The surface this binder covers on SarZ, an HTH-type transcriptional regulator from Granulicatella, is a patch of helices and loops where leucine and aromatic side chains lie among charged ones. The binder is a 67-residue minibinder. All structures and binding effects here are computed, and none is measured in a laboratory.

Target: MKTDNPLSKRLCYSIYSTQKLVNKYYQHALAPYHITYTQFIVLETLWEEEKLSLNEIGQRVGLESNTLTPLLKRLEDKKLIIRKRPAANKRQLTIRLSANGKRLHEELEQHLKSCFANVEGFDFEKAKELVALNNQLKQTIENFIANKEEDSSQVEQ

Starting binder: DEEKIEDFRGEAEFALELLAHGNKPYAERMKERYERILREQGGRMSSRLRAALEKYIQILAEAIAAN

Structure prediction before any mutation:
Amino acid sequence: MKTDNPLSKRLCYSIYSTQKLVNKYYQHALAPYHITYTQFIVLETLWEEEKLSLNEIGQRVGLESNTLTPLLKRLEDKKLIIRKRPAANKRQLTIRLSANGKRLHEELEQHLKSCFANVEGFDFEKAKELVALNNQLKQTIENFIANKEEDSSQVEQ
Amino acid sequence: DEEKIEDFRGEAEFALELLAHGNKPYAERMKERYERILREQGGRMSSRLRAALEKYIQILAEAIAAN
């Protein structure tokens, strides 16, 4: 008899343990630049897109505004980003990389590429496959959560 | 000029922070970058922008030597 959900248990633990190792790896790799992994993800989001609102960043990195705002303040204090409220819409905070932030991106790109490129047994084709599968899993889980929330909010006869 | 001076200030301040935490090579690369900019573009700069760049080169050099 197969065990009661051995694949799901192995999958969830595999994701959990991998995420913890990735965080530890980035803590070590980013230490010379005195930034956290979450700060790095925000910076990466900003160099892909020149100007983003607070909400857009939050959606992409999975953080609420009360968590994201102090993080952005620290990046601004480090002179890595610029935060502005445009005169046309002072309720909408916009964020972009500073010149310093763009330069740090160049430094980090080479530093981190070297770190990952030297990992034995890791190749770009497997990385692409893993990203694709992980994105499909994320979508499936998001759909499950959305359906469960919809069911809970229904007044059903 | 004001925007460029502010950019140089922010870059130098960040490099100094990293130097204080042990990343001397980053500070050295920033100083070398500023020296290259001065060498290649110094003749086309306003005197105010050139003075700011020279100031940050000196600040970086002194901090690097102290660490």
């Amino acid at each position: 008899m197969k065990t009661d959900n051995p694949l799901s248990k192995r999958l969830c633990y595999s994701i959990y343990s991998t995420q913890k190792l990735v965080n530890k790896y980035y803590q070590h790799a980013l230490a010379p630049y005195h930034i956290t992994y979450t700060q790095f993800i925000v910076l990466e989001t900003l160099w892909e897109e020149e100007k983003l609102s607070l909400n857009e960043i939050g959606q992409r990195v999975g953080l609420e505004s009360n968590t994201l705002t102090p993080l952005l303040k620290r990046l601004e204090d480090k002179k890595l980003i610029i935060r502005k409220r445009p005169a046309a819409n002072k309720r909408q905070l916009t964020i972009r990389l500073s010149a310093n932030g763009k330069r740090l991106h160049e430094e980090l790109e080479q530093h981190l590429k070297s770190c990952f490129a030297n990992v034995e047994g890791f190749d770009f084709e497997k990385a692409k496959e893993l990203v694709a599968l992980n994105n499909q899993l994320k979508q499936t889980i998001e759909n499950f959560i959305a359906n469960k929330e919809e069911d809970s909010s229904q007044v059903e006869q | 000029d004001e925007e460029k001076i502010e950019d140089f200030r922010g870059e130098a301040e960040f490099a100094l922070e990293l130097l204080a935490h042990g990343n001397k090579p980053y500070a050295e690369r920033m100083k070398e970058r500023y020296e290259r900019i001065l060498r290649e573009q110094g003749g086309r700069m306003s005197s105010r922008l050139r003075a700011a760049l020279e100031k940050y080169i000196q600040i970086l050099a002194e901090a690097i030597a102290a660490n």

Each round mutates the reference, meaning the best binder so far, beginning with this one. Residues belong to the binder unless marked as the target's.

Is D7->N/R33->Y a gain-of-affinity change?

Result: No, predicted affinity falls. Position 7, in helix 1, still rests on target A99, and position 33, in helix 2, still lies against target R103. Tyrosine removes a pairing of like charges, so the contacts leave the loss unexplained.

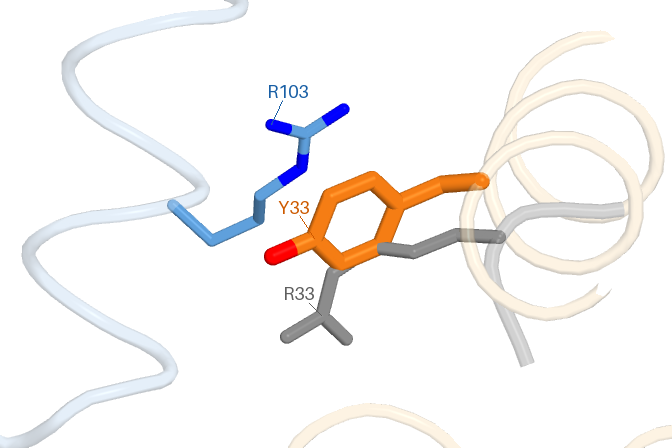
R33->Y beside target R103, with the old side chain gray, the new one orange and target residues blue. Throughout, dashed lines are the polar contacts of just the one model drawn; a bond that most other predictions lack is treated as absent in the text.

Does E11->T/H21->I/Y26->V/R33->A damage the interface?

Result: Yes, predicted binding suffers badly, and no reliable pose emerges. These side chains cannot reproduce E11's salt bridge to target R103 or H21's hydrogen bond to target H34. Valine probably also covers less of target Y33 and E107 than Y26 does.

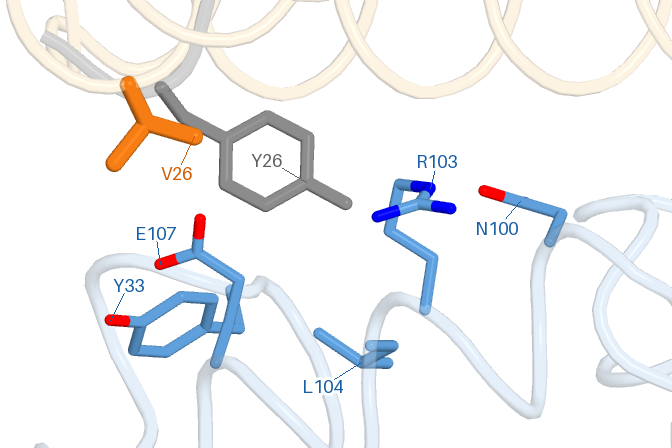
Y26->V, laid onto the reference pose, with target Y33, N100, R103, L104 and E107.

Is D7->F/L18->M a gain or a loss for binding?

Result: Seemingly a large loss, with the model unsure where the binder sits. In helix 1, L18 packs against target Y33. Flexible methionine may fit there less well, or phenylalanine may crowd target A99.

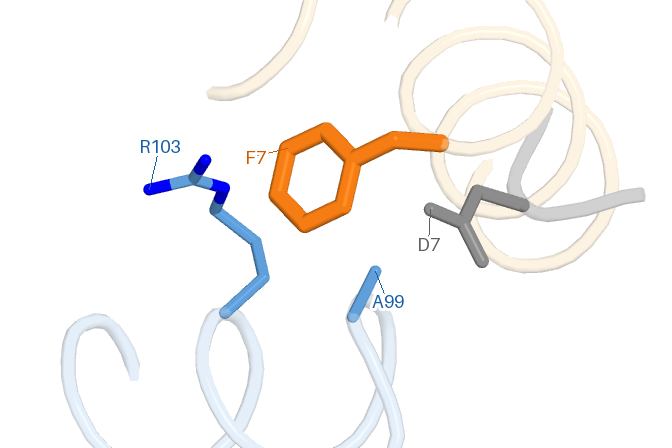
D7->F with target A99 and R103.

How does L18->A/M30->Q bind compared with the reference?

Result: It is predicted to bind far more weakly, in no dependable orientation. Alanine likely leaves a gap at target Y33, while glutamine makes helix 2's contact with target R103 more polar.

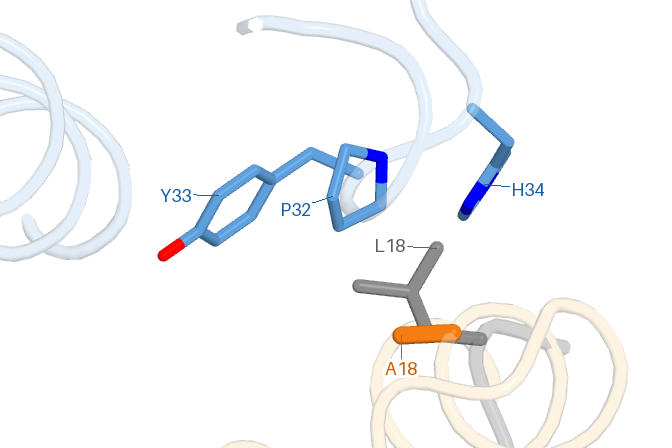
L18->A with target P32, Y33 and H34.

Is E11->W/L18->R/N23->W/R33->E likely to gain or lose affinity?

Result: Likely to lose a great deal, and the computed placement is uncertain. The tryptophans displace E11's salt bridge and the hydrogen bond from loop residue N23 to the backbone of target P32. Arginine brings charge to a nonpolar contact.

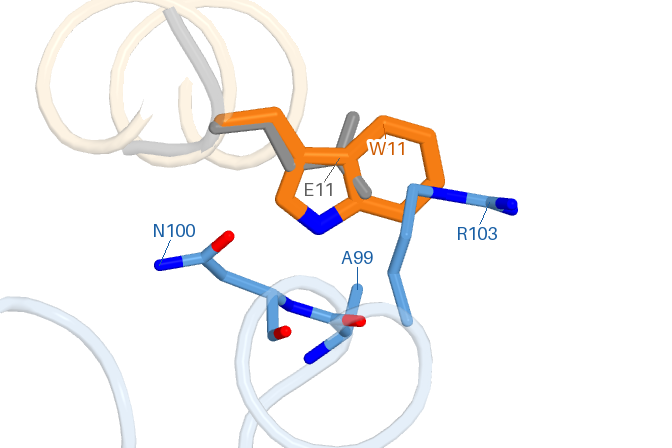
E11->W, overlaid on the reference pose, with target A99, N100 and R103.

Does E11->H/E13->K/F14->N/L18->Y weaken the interaction?

Result: Yes, severely in the prediction, which finds no convincing pose. F14, in helix 1, nestles among target K78, L80, N100 and L104, a space that small, polar asparagine probably cannot fill. K13 may also repel target K79.

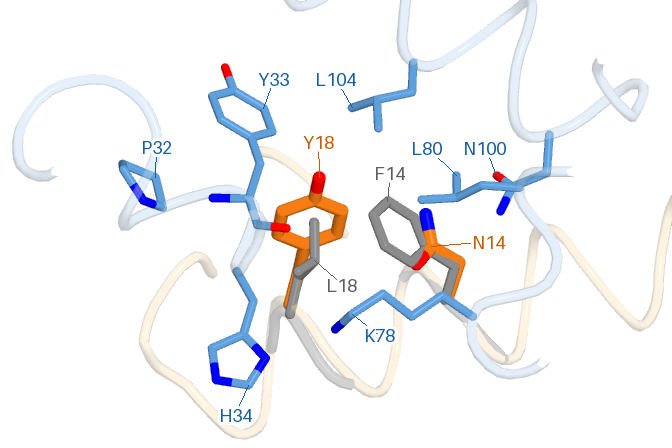
F14->N/L18->Y, laid onto the reference pose, with target P32, Y33, H34, K78, L80, N100 and L104.

Does G10->N/R33->E raise affinity?

Result: No, predicted affinity is about unchanged, and the reference stays. N10 leans on target K79, which glycine only grazes, and E33 turns like-charge proximity to target R103 into a salt bridge. E11 and L18 add packing, but F14 and E17 both lose hold of target K78, perhaps cancelling the gains.

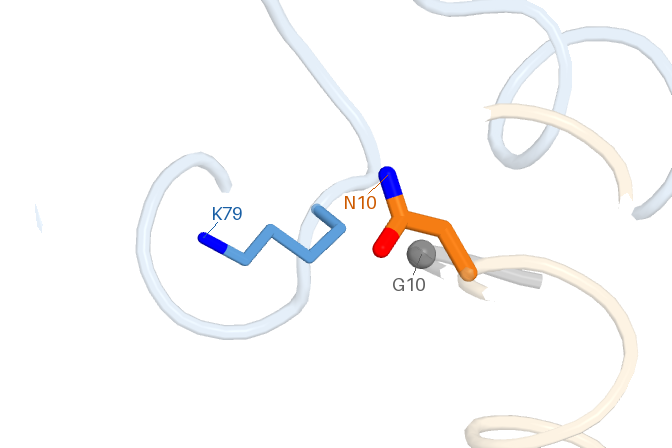
G10->N with target K79.

Is H21->M/Y26->E/R29->F/R33->K harmful to the interface?

Result: Yes, binding likely suffers greatly, and the pose becomes unreliable. Helix 2 gives up both Y26's ring and R29's salt bridge to target E107, and E26 would set a negative charge beside that same glutamate.

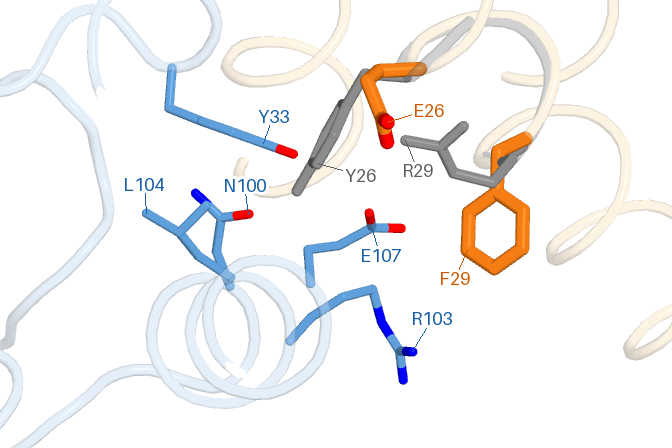
Y26->E/R29->F, superimposed on the reference pose, with target Y33, N100, R103, L104 and E107.

Would you call E13->I/E28->Q/M30->T/M45->F a gain or a loss?

Result: Seemingly neither; it is a predicted wash and is not kept. I13 packs on target K79, and T30 replaces methionine's packing on target R103 with a hydrogen bond, but E11's salt bridge to that arginine disappears. Positions 28 and 45 make no lasting target contact.

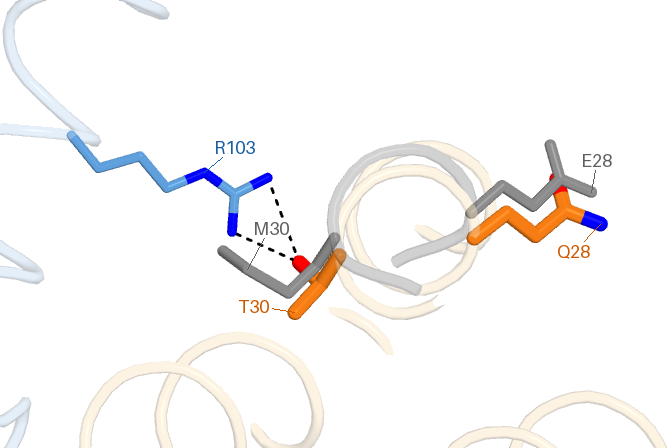
M30->T/E28->Q with target R103.

How does L18->F/H21->L compare with the reference?

Result: Modelled binding is much weaker, with no trustworthy pose. Both new residues are hydrophobic, but phenylalanine may be too bulky beside target Y33, and leucine cannot hydrogen-bond to target H34.

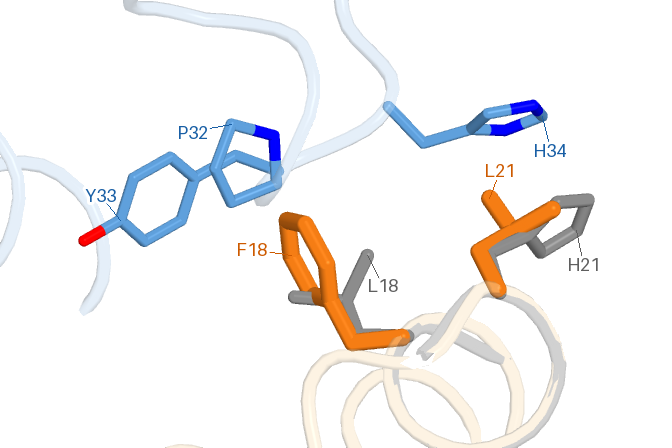
L18->F/H21->L, laid onto the reference pose, with target P32, Y33 and H34.

Should D7->G/L18->N be expected to gain or lose affinity?

Result: It is expected to lose heavily, and its docking is uncertain. Glycine may loosen helix 1, and asparagine offers target Y33 a polar amide in place of hydrocarbon. Every L18 replacement so far accompanies a large loss, though never as a lone mutation.

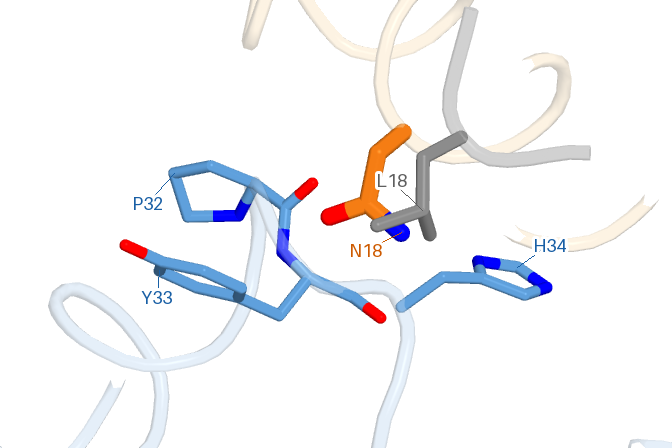
L18->N with target P32, Y33 and H34.

Is the interaction weakened by E13->D/R29->Q?

Result: Yes, the predicted interaction weakens sharply, leaving no clear pose. E13 only brushes target K79, and aspartate keeps its charge. The likelier cause is neutral Q29, which cannot form a salt bridge with target E107.

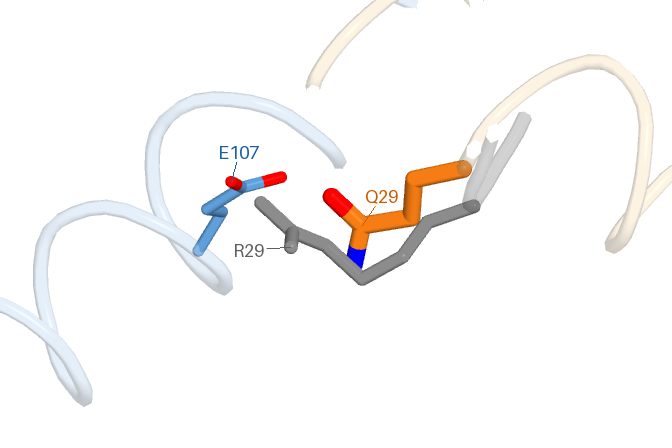
R29->Q with target E107.

Is H21->Y/M30->W a gain-of-affinity change?

Result: No, predicted affinity drops steeply, and the binder's position is in doubt. Both side chains grow, so they may disturb the fit against target H34 and R103, respectively.

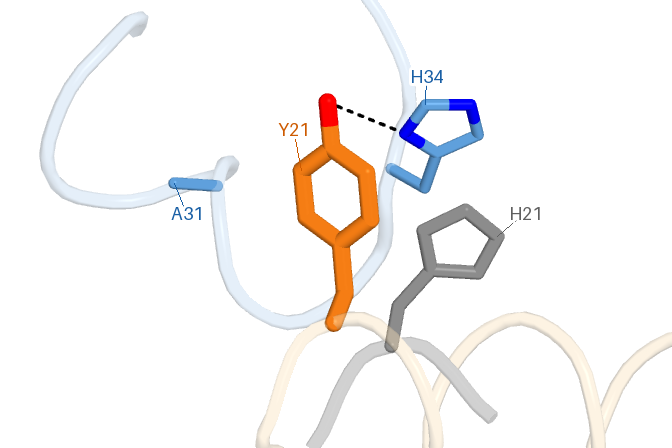
H21->Y with target A31 and H34.

Does F14->Y/E17->D damage the interface?

Result: No, it likely benefits binding, and it becomes the reference. Y14 keeps phenylalanine's packing and adds a hydrogen bond to the backbone of target Y33. The shorter D17, also in helix 1, retains the hydrogen bond to target H34 and the salt bridge to target K78. L18 now touches target H34 too, while M30 slips from target R103. The new hydroxyl plausibly explains the gain, although neither mutation is tested alone.

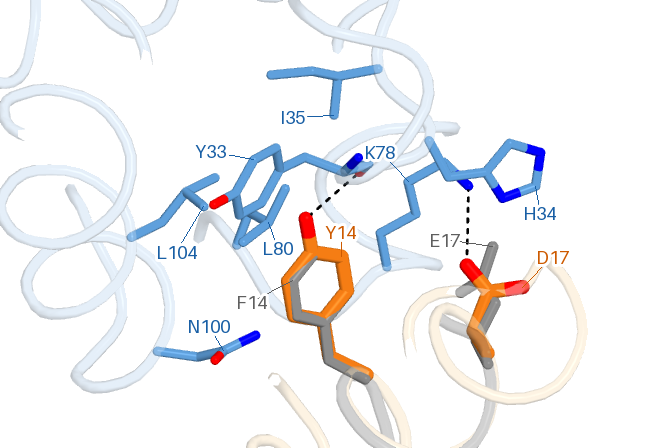
F14->Y/E17->D with target Y33, H34, I35, K78, L80, N100 and L104.

Is D17->N/H21->L/R29->E/R33->H a gain or a loss?

Result: Seemingly a major loss, without a credible computed pose. N17 lacks the charge to pair with target K78, L21 changes the packing on target H34, and E29 would repel its former partner, target E107.

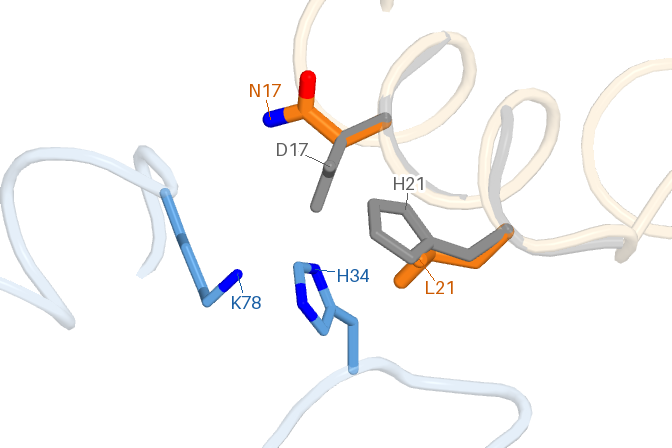
H21->L/D17->N, overlaid on the reference pose, with target H34 and K78.

How well does D7->E/E13->Q/Y14->E/M30->A bind relative to the reference?

Result: Far more weakly, according to a prediction that cannot settle its placement. Glutamate at 14 removes the ring and would put charge against target L80 and L104. Q13 also forfeits the salt bridge that E13 now makes with target K79.

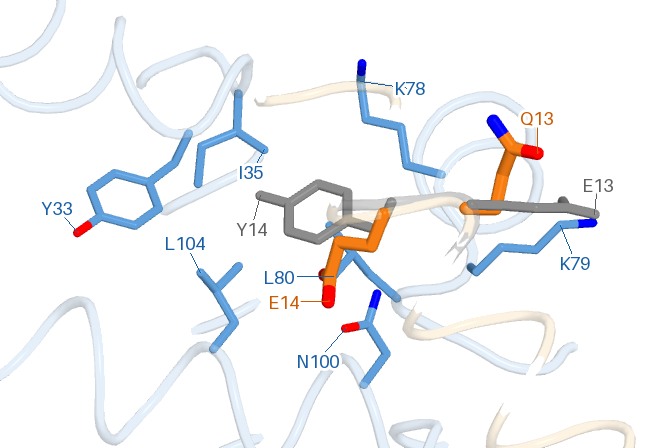
Y14->E/E13->Q, laid onto the reference pose, with target Y33, I35, K78, K79, L80, N100 and L104.

Is E11->I/A20->K/M30->T/M45->F likely to gain or lose affinity?

Result: Likely to gain, and all four mutations are kept. I11 trades a salt bridge for packing across target A99, N100 and R103, and T30 hydrogen-bonds to that arginine. Y26 now reaches target R103, and R29 reaches target H111, while D17's salt bridge and N23's packing on target P32 are lost. K20 and F45 have no steady contact. M30->T/M45->F also appears in an earlier neutral round, which hints at a role for I11 without isolating it.

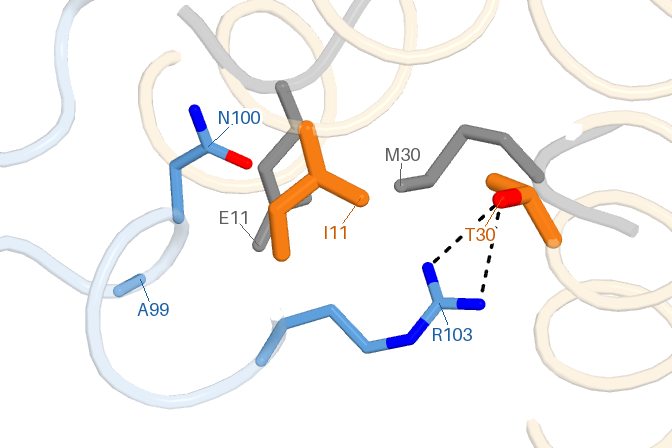
E11->I/M30->T with target A99, N100 and R103.

The best design overall carries E11->I/F14->Y/E17->D/A20->K/M30->T/M45->F. It has a confidently modelled interface and is predicted to bind far better than the start.

Final binder: DEEKIEDFRGIAEYALDLLKHGNKPYAERTKERYERILREQGGRFSSRLRAALEKYIQILAEAIAAN

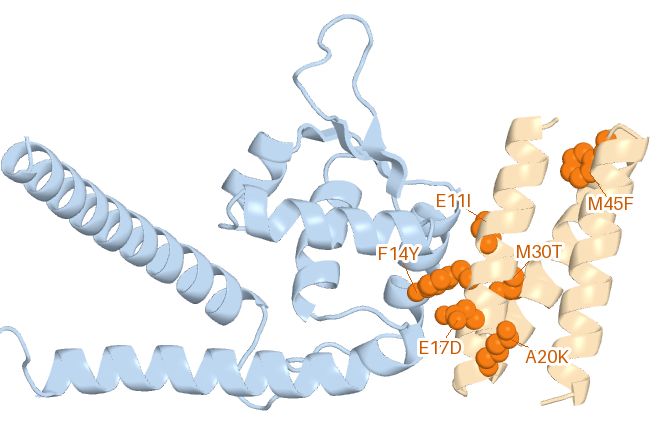
The whole final complex, with the target pale blue, the binder pale orange and side chains that differ from the start as orange spheres.

On helix 1, the predictions favor an aromatic ring at 14 against target L80, N100 and L104, ideally tyrosine, whose hydroxyl can reach the backbone of target Y33. They favor leucine at 18 against target Y33, with aspartate at 17 and histidine at 21 meeting target H34. Isoleucine appears to suit 11, and N23 ties the loop to target P32.

On helix 2, they favor tyrosine at 26 for broad packing, arginine at 29 for target E107 and H111, and a small hydrogen-bonding threonine at 30 for target R103.

Because mutations always arrive in groups, the cautions are inferences: avoid losing the ring at 14 or 26, replacing L18 or H21, or removing the positive charge at 29. An added salt bridge alone is no guarantee of better predicted binding.